# Side-chain swaps in a minibinder against 6-carboxy-5,6,7,8-tetrahydropterin synthase

An arginine in a loop marks this site on bacterial 6-carboxy-5,6,7,8-tetrahydropterin synthase, offering a binder both a positive charge and a long side chain to lie against.

Target sequence: MSKIRITKEFSFEMAHALRNYDGPCRNIHGHSYKLFVTIIGEPKQDDADPKNGMLMDFGALKKLVNTEIVDKYDHSVVVYKNDERLPEMQKLFENIIIEAKQPTCENLVSDFASTINTRLPDNLSVFSIKLYETATSYAEWYASDNPTE

Starting minibinder, 93 residues: DAEIERRLNEIDDLLDQLHALKPSQKKERKELQEIIAARQREVAQLLGAPAHVFEFIAGTRAEIANGGPFAPVAFKLEIVLAKLRFMLKKRQQ

In silico complex, binder last:
């Protein structure tokens, strides 16, 4: 009996605005994000099951992540709920997502892990989430670092 | 699309220069804001932007001409750049 990991890659375009950022004066940035979702569990071993030998149908994983993350965030501007500049952004962008925390890569990857874990069948769990905001800059969430997540 | 990307990168550099100007440099701030907005309009035209994008740029240019406050105007220029980059990325998909 083996635990197996499967990984699926996703892409989306997103801009984020960081309130009171103390770096360069620029306050809004767009990125081409790459999202890697790795789940872990034991593959089905039941000849009567049409999914025999699978951990999870890749189509089902694709649908879950697209529905909960990619379709929501693609071509959106993500803004912290306390950002007073929201009314001006709304004049220009049709798709603004308001978040309870600053939309940093670190906070996003943590929220994505929680979202996917909540939606997975009880016998499966997220092993890791990796979110690239550029080709060379990324944040990771691992279950082993977060045993109650 | 390479030409549009070069123009967007130039606007990005101009925005960095704008944010480096001191509050005492009011004339320089206004002049650079006018340059940025004009170049953003040119890129919007090359991208075939919808009417509400042109209206936003025109409103910002009117605000610059009327001596509008620096920080709100600078922010409007920044979000226009982000919108134009989204439009280019969508076109490239």
């Amino acid at each position: 009996m083996s635990k197996i990991r499967i990984t699926k890659e996703f892409s989306f375009e997103m801009a984020h605005a960081l309130r009171n950022y103390d770096g360069p004066c620029r306050n809004i940035h767009g990125h081409s994000y790459k999202l890697f979702v790795t789940i872990i569990g034991e593959p089905k071993q039941d000849d009567a099951d049409p999914k025999n030998g699978m951990l999870m149908d890749f189509g089902a994983l694709k649908k879950l992540v697209n529905t909960e993350i990619v379709d929501k965030y693609d071509h959106s501007v993500v803004v912290y709920k306390n950002d007073e500049r929201l009314p001006e952004m709304q004049k220009l962008f049709e798709n603004i997502i308001i978040e309870a925390k600053q939309p940093t890569c670190e906070n996003l990857v943590s929220d994505f892990a929680s979202t996917i874990n909540t939606r997975l069948p009880d016998n499966l769990s997220v092993f890791s989430i990796k979110l690239y905001e550029t080709a060379t800059s990324y944040a990771e969430w691992y279950a082993s670092d977060n045993p109650t997540e | 699309d390479a030409e549009i990307e070069r123009r967007l990168n130039e606007i990005d550099d101009l925005l960095d220069q704008l944010h480096a100007l001191k509050p005492s440099q009011k004339k320089e701030r206004k002049e650079l804001q006018e340059i940025i907005a004009a170049r953003q309009r040119e890129v919007a035209q090359l991208l075939g932007a919808p009417a509400h994008v042109f209206e936003f740029i025109a409103g910002t240019r009117a605000e610059i001409a009327n001596g509008g406050p620096f920080a709100p105007v600078a922010f409007k220029l920044e979000i226009v750049l982000a919108k134009l980059r989204f439009m280019l990325k969508k076109r490239q998909q």

That arginine, target R26, meets binder helices 1 and 4, while helices 3 and 4 cover the area around target L92. Every structure and binding effect described here is computed, not measured. Each round is compared with the running best, initially the starting design.

## F56Q

Binder F56, in helix 3, rests against target K91 and L92. F56Q is predicted to render the binder far less potent at binding and is dropped. The variant has no reliable pose, so lost ring packing is only an inferred cause.

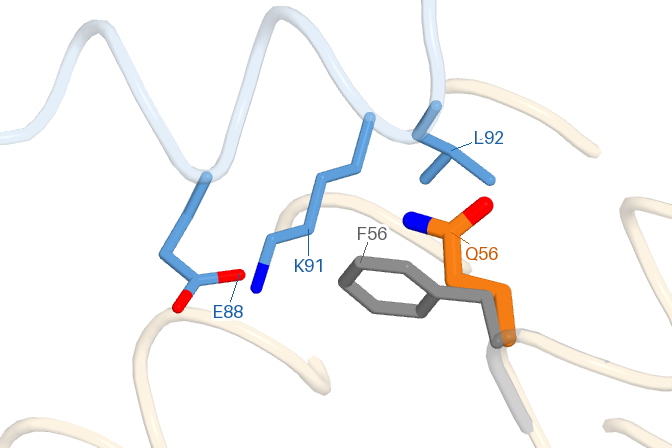
F56Q laid onto the earlier design's pose, with the old side chain gray, the new one orange and target E88, K91 and L92 blue. Each close-up shows one of several predicted models, with close polar atoms joined by dashes; the text follows the consensus of the predictions, so the two can differ.

## V80W

Binder V80, in helix 4, grazes target L92. With V80W introduced, predicted affinity falls steeply, and valine stays. No dependable binding geometry emerges; the bulky indole may simply not fit.

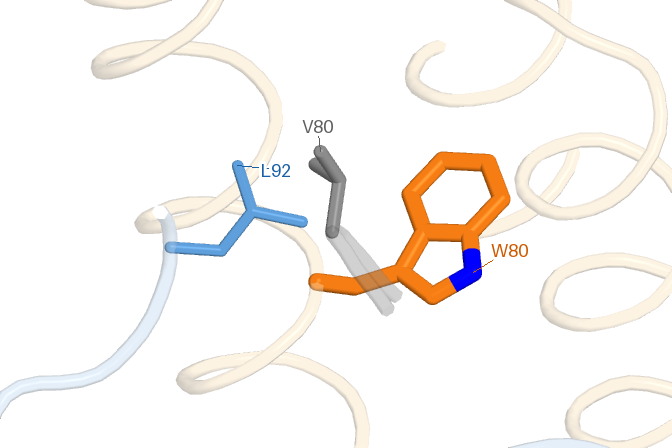
V80W beside target L92.

## F56W

This swap enlarges the binder ring lying on target K91 and L92. The F56W variant is a drop, expected to bind far worse. It cannot be placed confidently, which suggests that aromatic character alone is insufficient here.

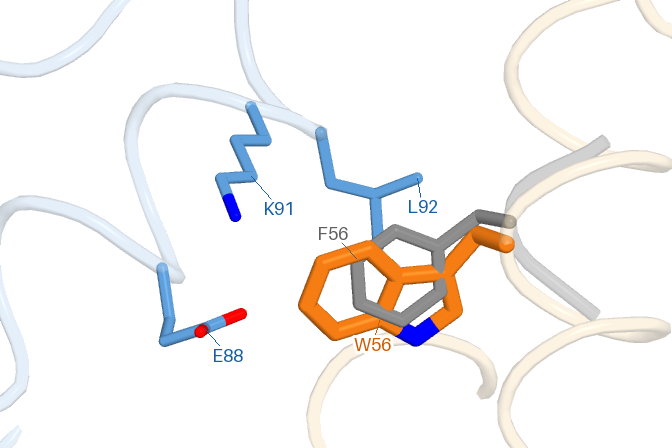
F56W with target E88, K91 and L92.

## L81E/K89R

In binder helix 4, L81 has no consistent partner, while K89 touches target E13 and hydrogen-bonds to S32. The predicted effect of L81E/K89R is neutral, so neither swap is kept. Binder E81 remains unengaged, and R89 forms a salt bridge with target E13 and touches G30. Binder H19 leaves target R26, so gains and losses may cancel.

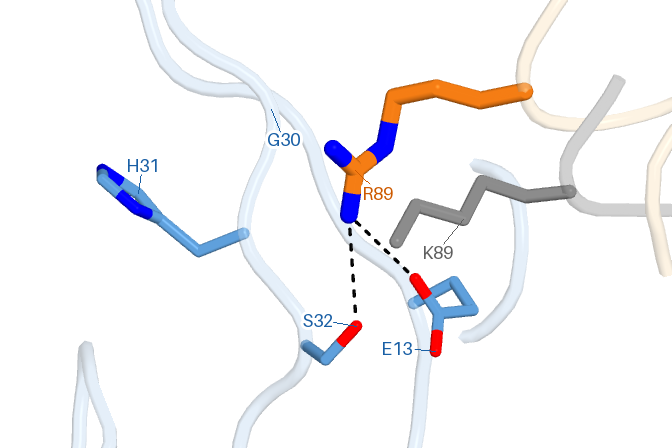
K89R among target E13, G30, H31 and S32.

## D12F/Q93M

Binder D12, in helix 1, makes no lasting contact, and terminal Q93 brushes target E13 and H75. D12F/Q93M leaves predicted binding about as potent as before and is set aside. Binder F12 skims target C25 and M93 lies against target H75, contacts perhaps too peripheral to matter.

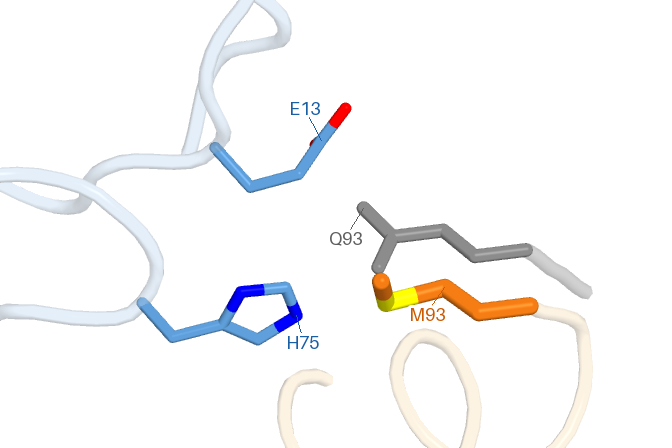
Q93M near target E13 and H75.

## H19F/K83I

Binder H19, in helix 1, leans on target R26. Binder K83, in helix 4, lies across target L92 and F93 and pairs with E94. With H19F/K83I introduced, computed affinity falls sharply, and the pair is discarded. No trustworthy pose results. Isoleucine cannot supply lysine's salt bridge, but either swap could be responsible.

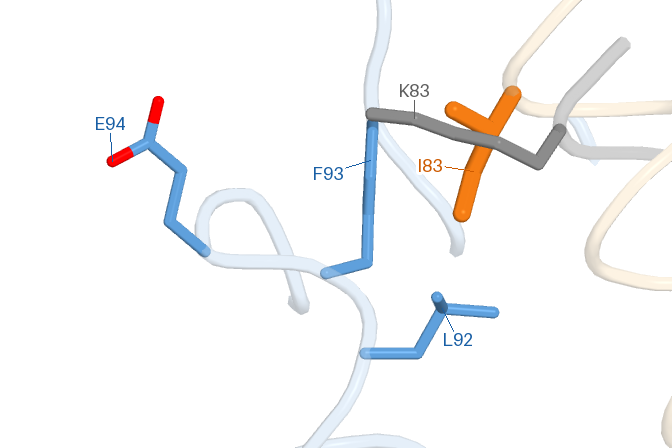
K83I with target L92, F93 and E94.

## F56L

Leucine replaces the binder ring against target K91 and L92. The F56L variant is a drop, predicted to bind far worse, and its pose is uncertain. Since glutamine, tryptophan and leucine all fare badly, the position probably depends on phenylalanine's particular size and flat shape.

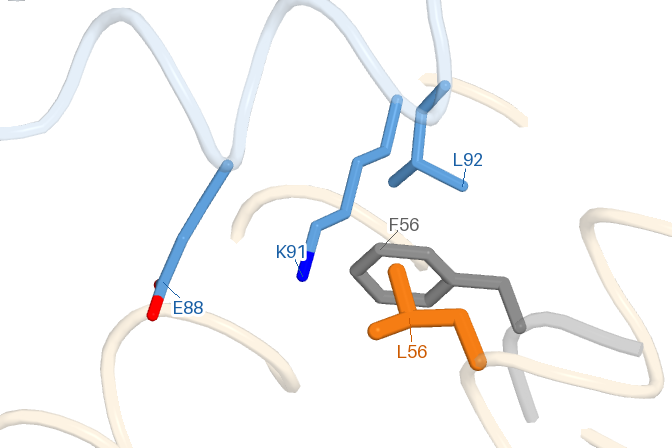
F56L beside target E88, K91 and L92.

## I79M/F86S

In helix 4, binder I79 contacts target I28, E88, M89 and L92, while binder F86 covers target A15, H75 and V77. The predicted effect of I79M/F86S is favorable, making this the running best.

Binder M79 exchanges target E88 for F93, while S86 only grazes target H75. Binder F75 gains target N27 and I28, and binder E78 hydrogen-bonds to the I28 backbone, though binder H19 and A82 lose contacts. Flexible methionine may suit this nonpolar patch, but the round does not separate the swaps.

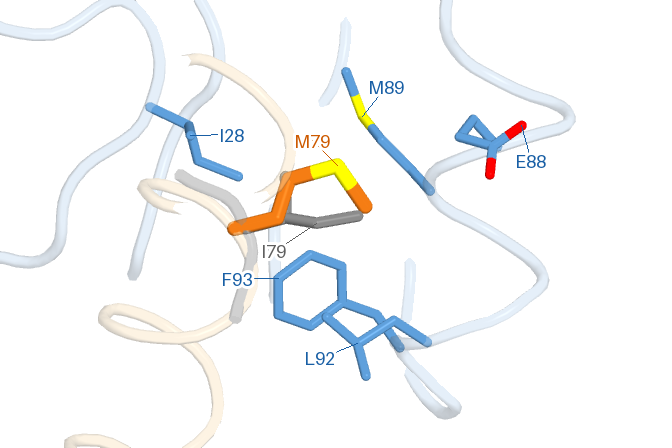
I79M among target I28, E88, M89, L92 and F93.

## F75Y/K83M

Binder F75, in helix 4, sits against target N27, I28, R85 and M89, and binder K83 still pairs with target E94. F75Y/K83M renders the binder far less potent in the prediction and is dropped. Of the ring's partners, only target R85 remains. Binder M83 keeps target L92 and F93 but loses the salt bridge, and binder H52 loses its hydrogen bond to E94. An awkward hydroxyl, an unpartnered target carboxylate or both could explain the result.

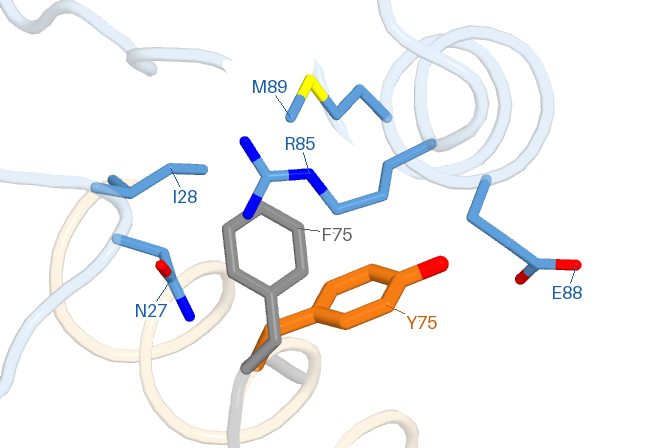
F75Y with target N27, I28, R85, E88 and M89.

## D12L/F75W

In the running best, binder D12 holds target R26 through a salt bridge and a backbone hydrogen bond, while binder F75 spans target N27, I28, R85 and M89. With D12L/F75W introduced, modelled affinity falls, and neither is retained. Binder L12 disengages, W75 touches only target R85 and E88, and binder K76 loses its salt bridge to E88. Both swaps plausibly loosen the hold on the arginine's loop.

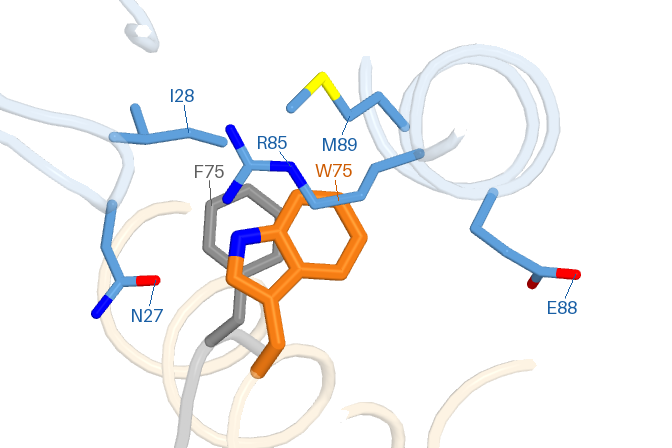
F75W with target N27, I28, R85, E88 and M89.

## L15Q/V80N

Binder L15, in helix 1, lies along target R26, and binder V80 brushes target L92. The L15Q/V80N variant is a drop, expected to bind far worse. Both amides make only glancing contact, and binder M79 loses target I28. Polar groups may disturb the packing that supports the interface, though their separate effects are unknown.

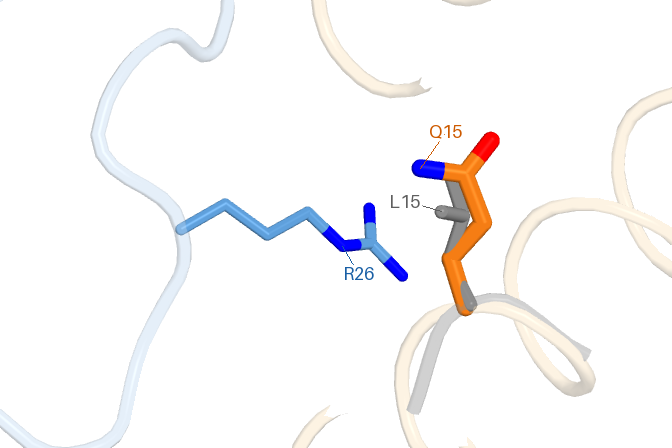
L15Q beside target R26.

## E78D/S86F

In helix 4, binder E78 touches target R26 and hydrogen-bonds to the backbone of N27 and I28, while binder S86 scarcely reaches target H75. The computed effect of E78D/S86F is favorable, and both join the running best.

Binder D78 trades those hydrogen bonds for a salt bridge with target R26, which binder H19 touches again. Restored F86 covers target E13, M14, A15, H75, S76 and F93, with a backbone hydrogen bond to H75. Refilling that surface probably helps, but the charge pair may contribute too.

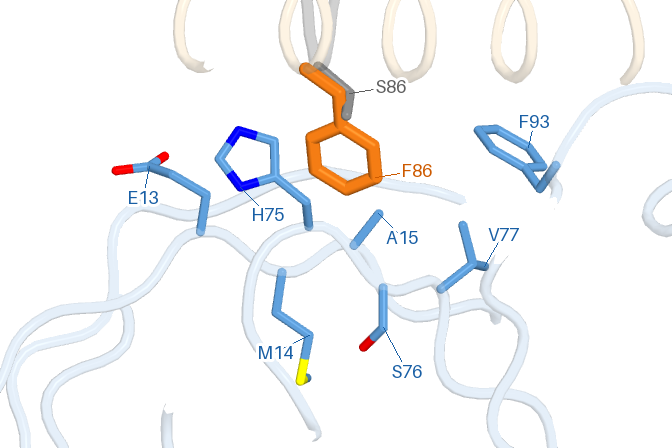
S86F among target E13, M14, A15, H75, S76, V77 and F93.

## M79L

Binder M79 nestles among target I28, M89, L92 and F93. M79L is predicted to render the binder less potent at binding, so methionine stays. Leucine picks up target E88 but loses L92 and F93, and binder L15 and H19 leave target R26. A branched side chain may seat the helix less well.

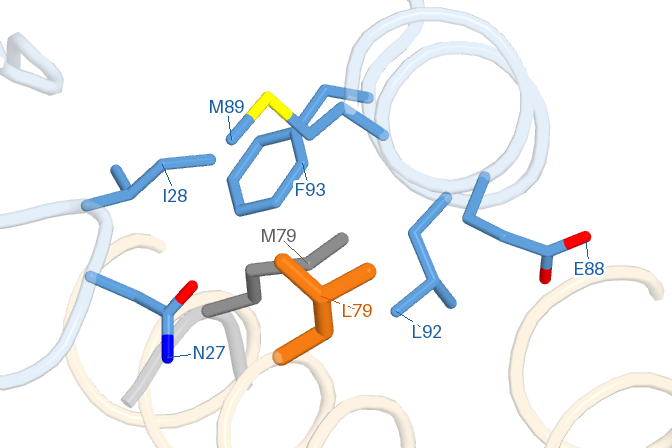
M79L with target N27, I28, E88, M89, L92 and F93.

## F56R/F75W

Binder F56 now contacts target E88, K91 and L92, and binder F75 contacts target N27, I28, R85 and M89. With F56R/F75W introduced, predicted affinity plunges, and the running best stands. Binder R56 pairs with target E88 but sits near the like charge of K91. Binder W75 keeps only target R85, and binder D12 and L15 release target R26. Repulsion and excess bulk are both plausible causes.

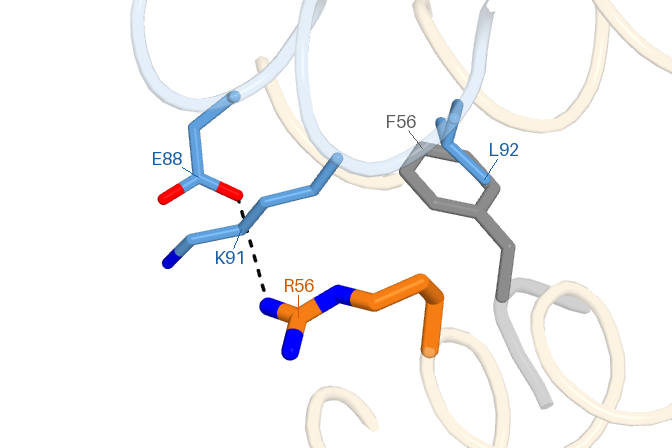
F56R near target E88, K91 and L92.

## L15I/M79L

Binder L15 rests on target R26, and binder M79 on target I28, M89, L92 and F93. The L15I/M79L variant is a drop, modelled as binding worse. Binder I15 loses steady contact, yet L79 keeps all of methionine's partners, so reach alone cannot explain leucine's showing. In both leucine variants, binder F75 leaves target I28 and binder H19 leaves target R26, suggesting a shift in seating.

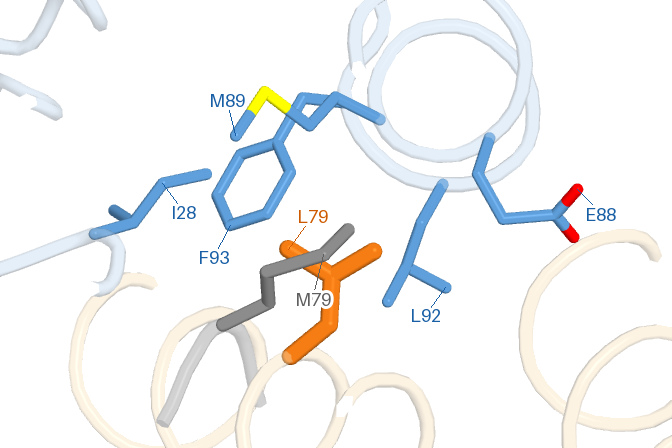
M79L among target I28, E88, M89, L92 and F93.

## A82L/F86Y

In helix 4, binder A82 touches target F93, while binder F86 covers the surface around target A15 and H75. The predicted effect of A82L/F86Y is neutral, and neither is carried forward. Binder L82 adds target A15 and I28. Binder Y86 hydrogen-bonds to the backbone of target A15 and S76 but packs less broadly, perhaps offsetting the gains.

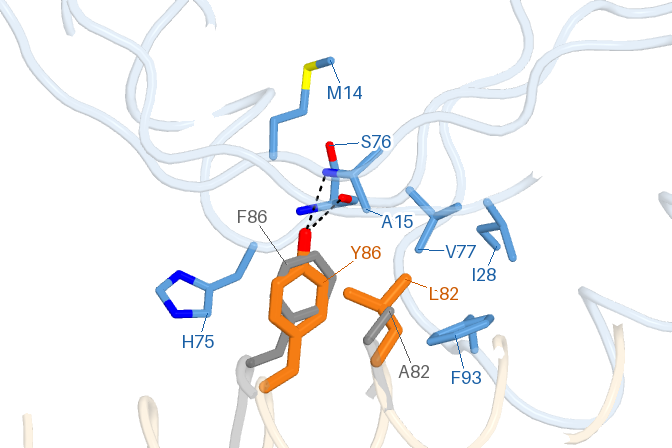
F86Y and A82L with target M14, A15, I28, H75, S76, V77 and F93.

## K89T

Binder K89, late in helix 4, lies against target E13. K89T is predicted to render the binder more potent at binding and is kept. Threonine retains target E13 and hydrogen-bonds to H75, while binder Q93 gains a hydrogen bond to target D74. The short side chain may make its polar contact at little cost in flexibility.

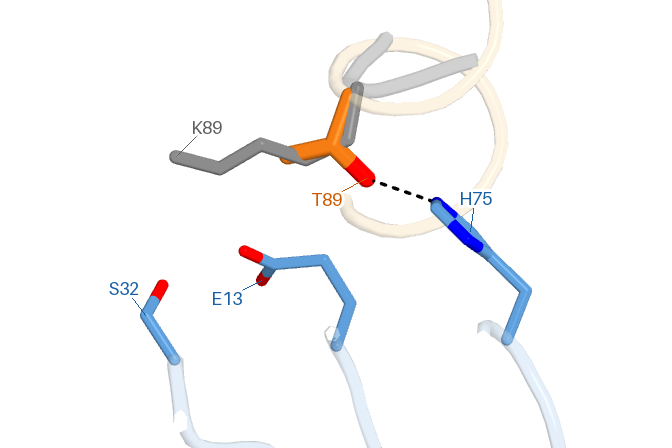
K89T beside target E13, S32 and H75.

## E78D/I79M/K89T

The overall best carries these net changes and is predicted to bind far better than the start, with a confidently modelled interface.

Final sequence: DAEIERRLNEIDDLLDQLHALKPSQKKERKELQEIIAARQREVAQLLGAPAHVFEFIAGTRAEIANGGPFAPVAFKLDMVLAKLRFMLTKRQQ

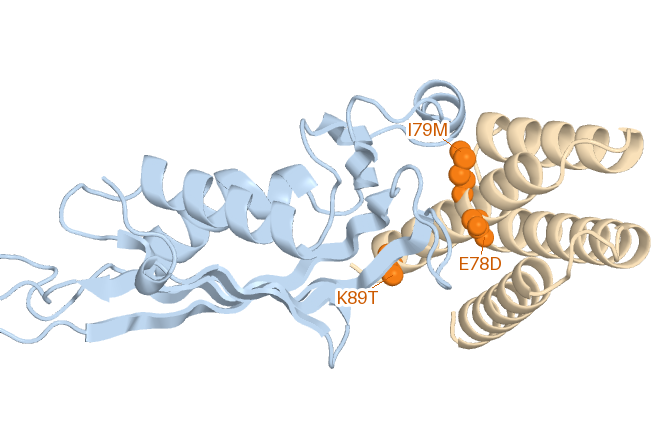
The whole final complex, with the target pale blue, the binder pale orange and the side chains of E78D/I79M/K89T as orange spheres.

The predictions favor a closely fitted nonpolar center: binder F56 against target K91 and L92, binder F75 between target I28 and M89, unbranched binder M79 reaching target F93, and an aromatic ring at binder position 86 beside target H75.

Around it, they favor matched polar partners. Binder D12, D16 and D78 pair with target R26, supported by packing from binder L15 and H19. Binder H52 and K83 engage target E94, binder K76 pairs with target E88, and the small hydroxyl-bearing binder T89 meets target H75.

They disfavor replacing binder F56, or placing tryptophan at 80 or leucine at 79. On the weaker evidence of paired swaps, they also argue against larger rings at binder position 75, removing the charge at 83, and polar residues at 15 and 80.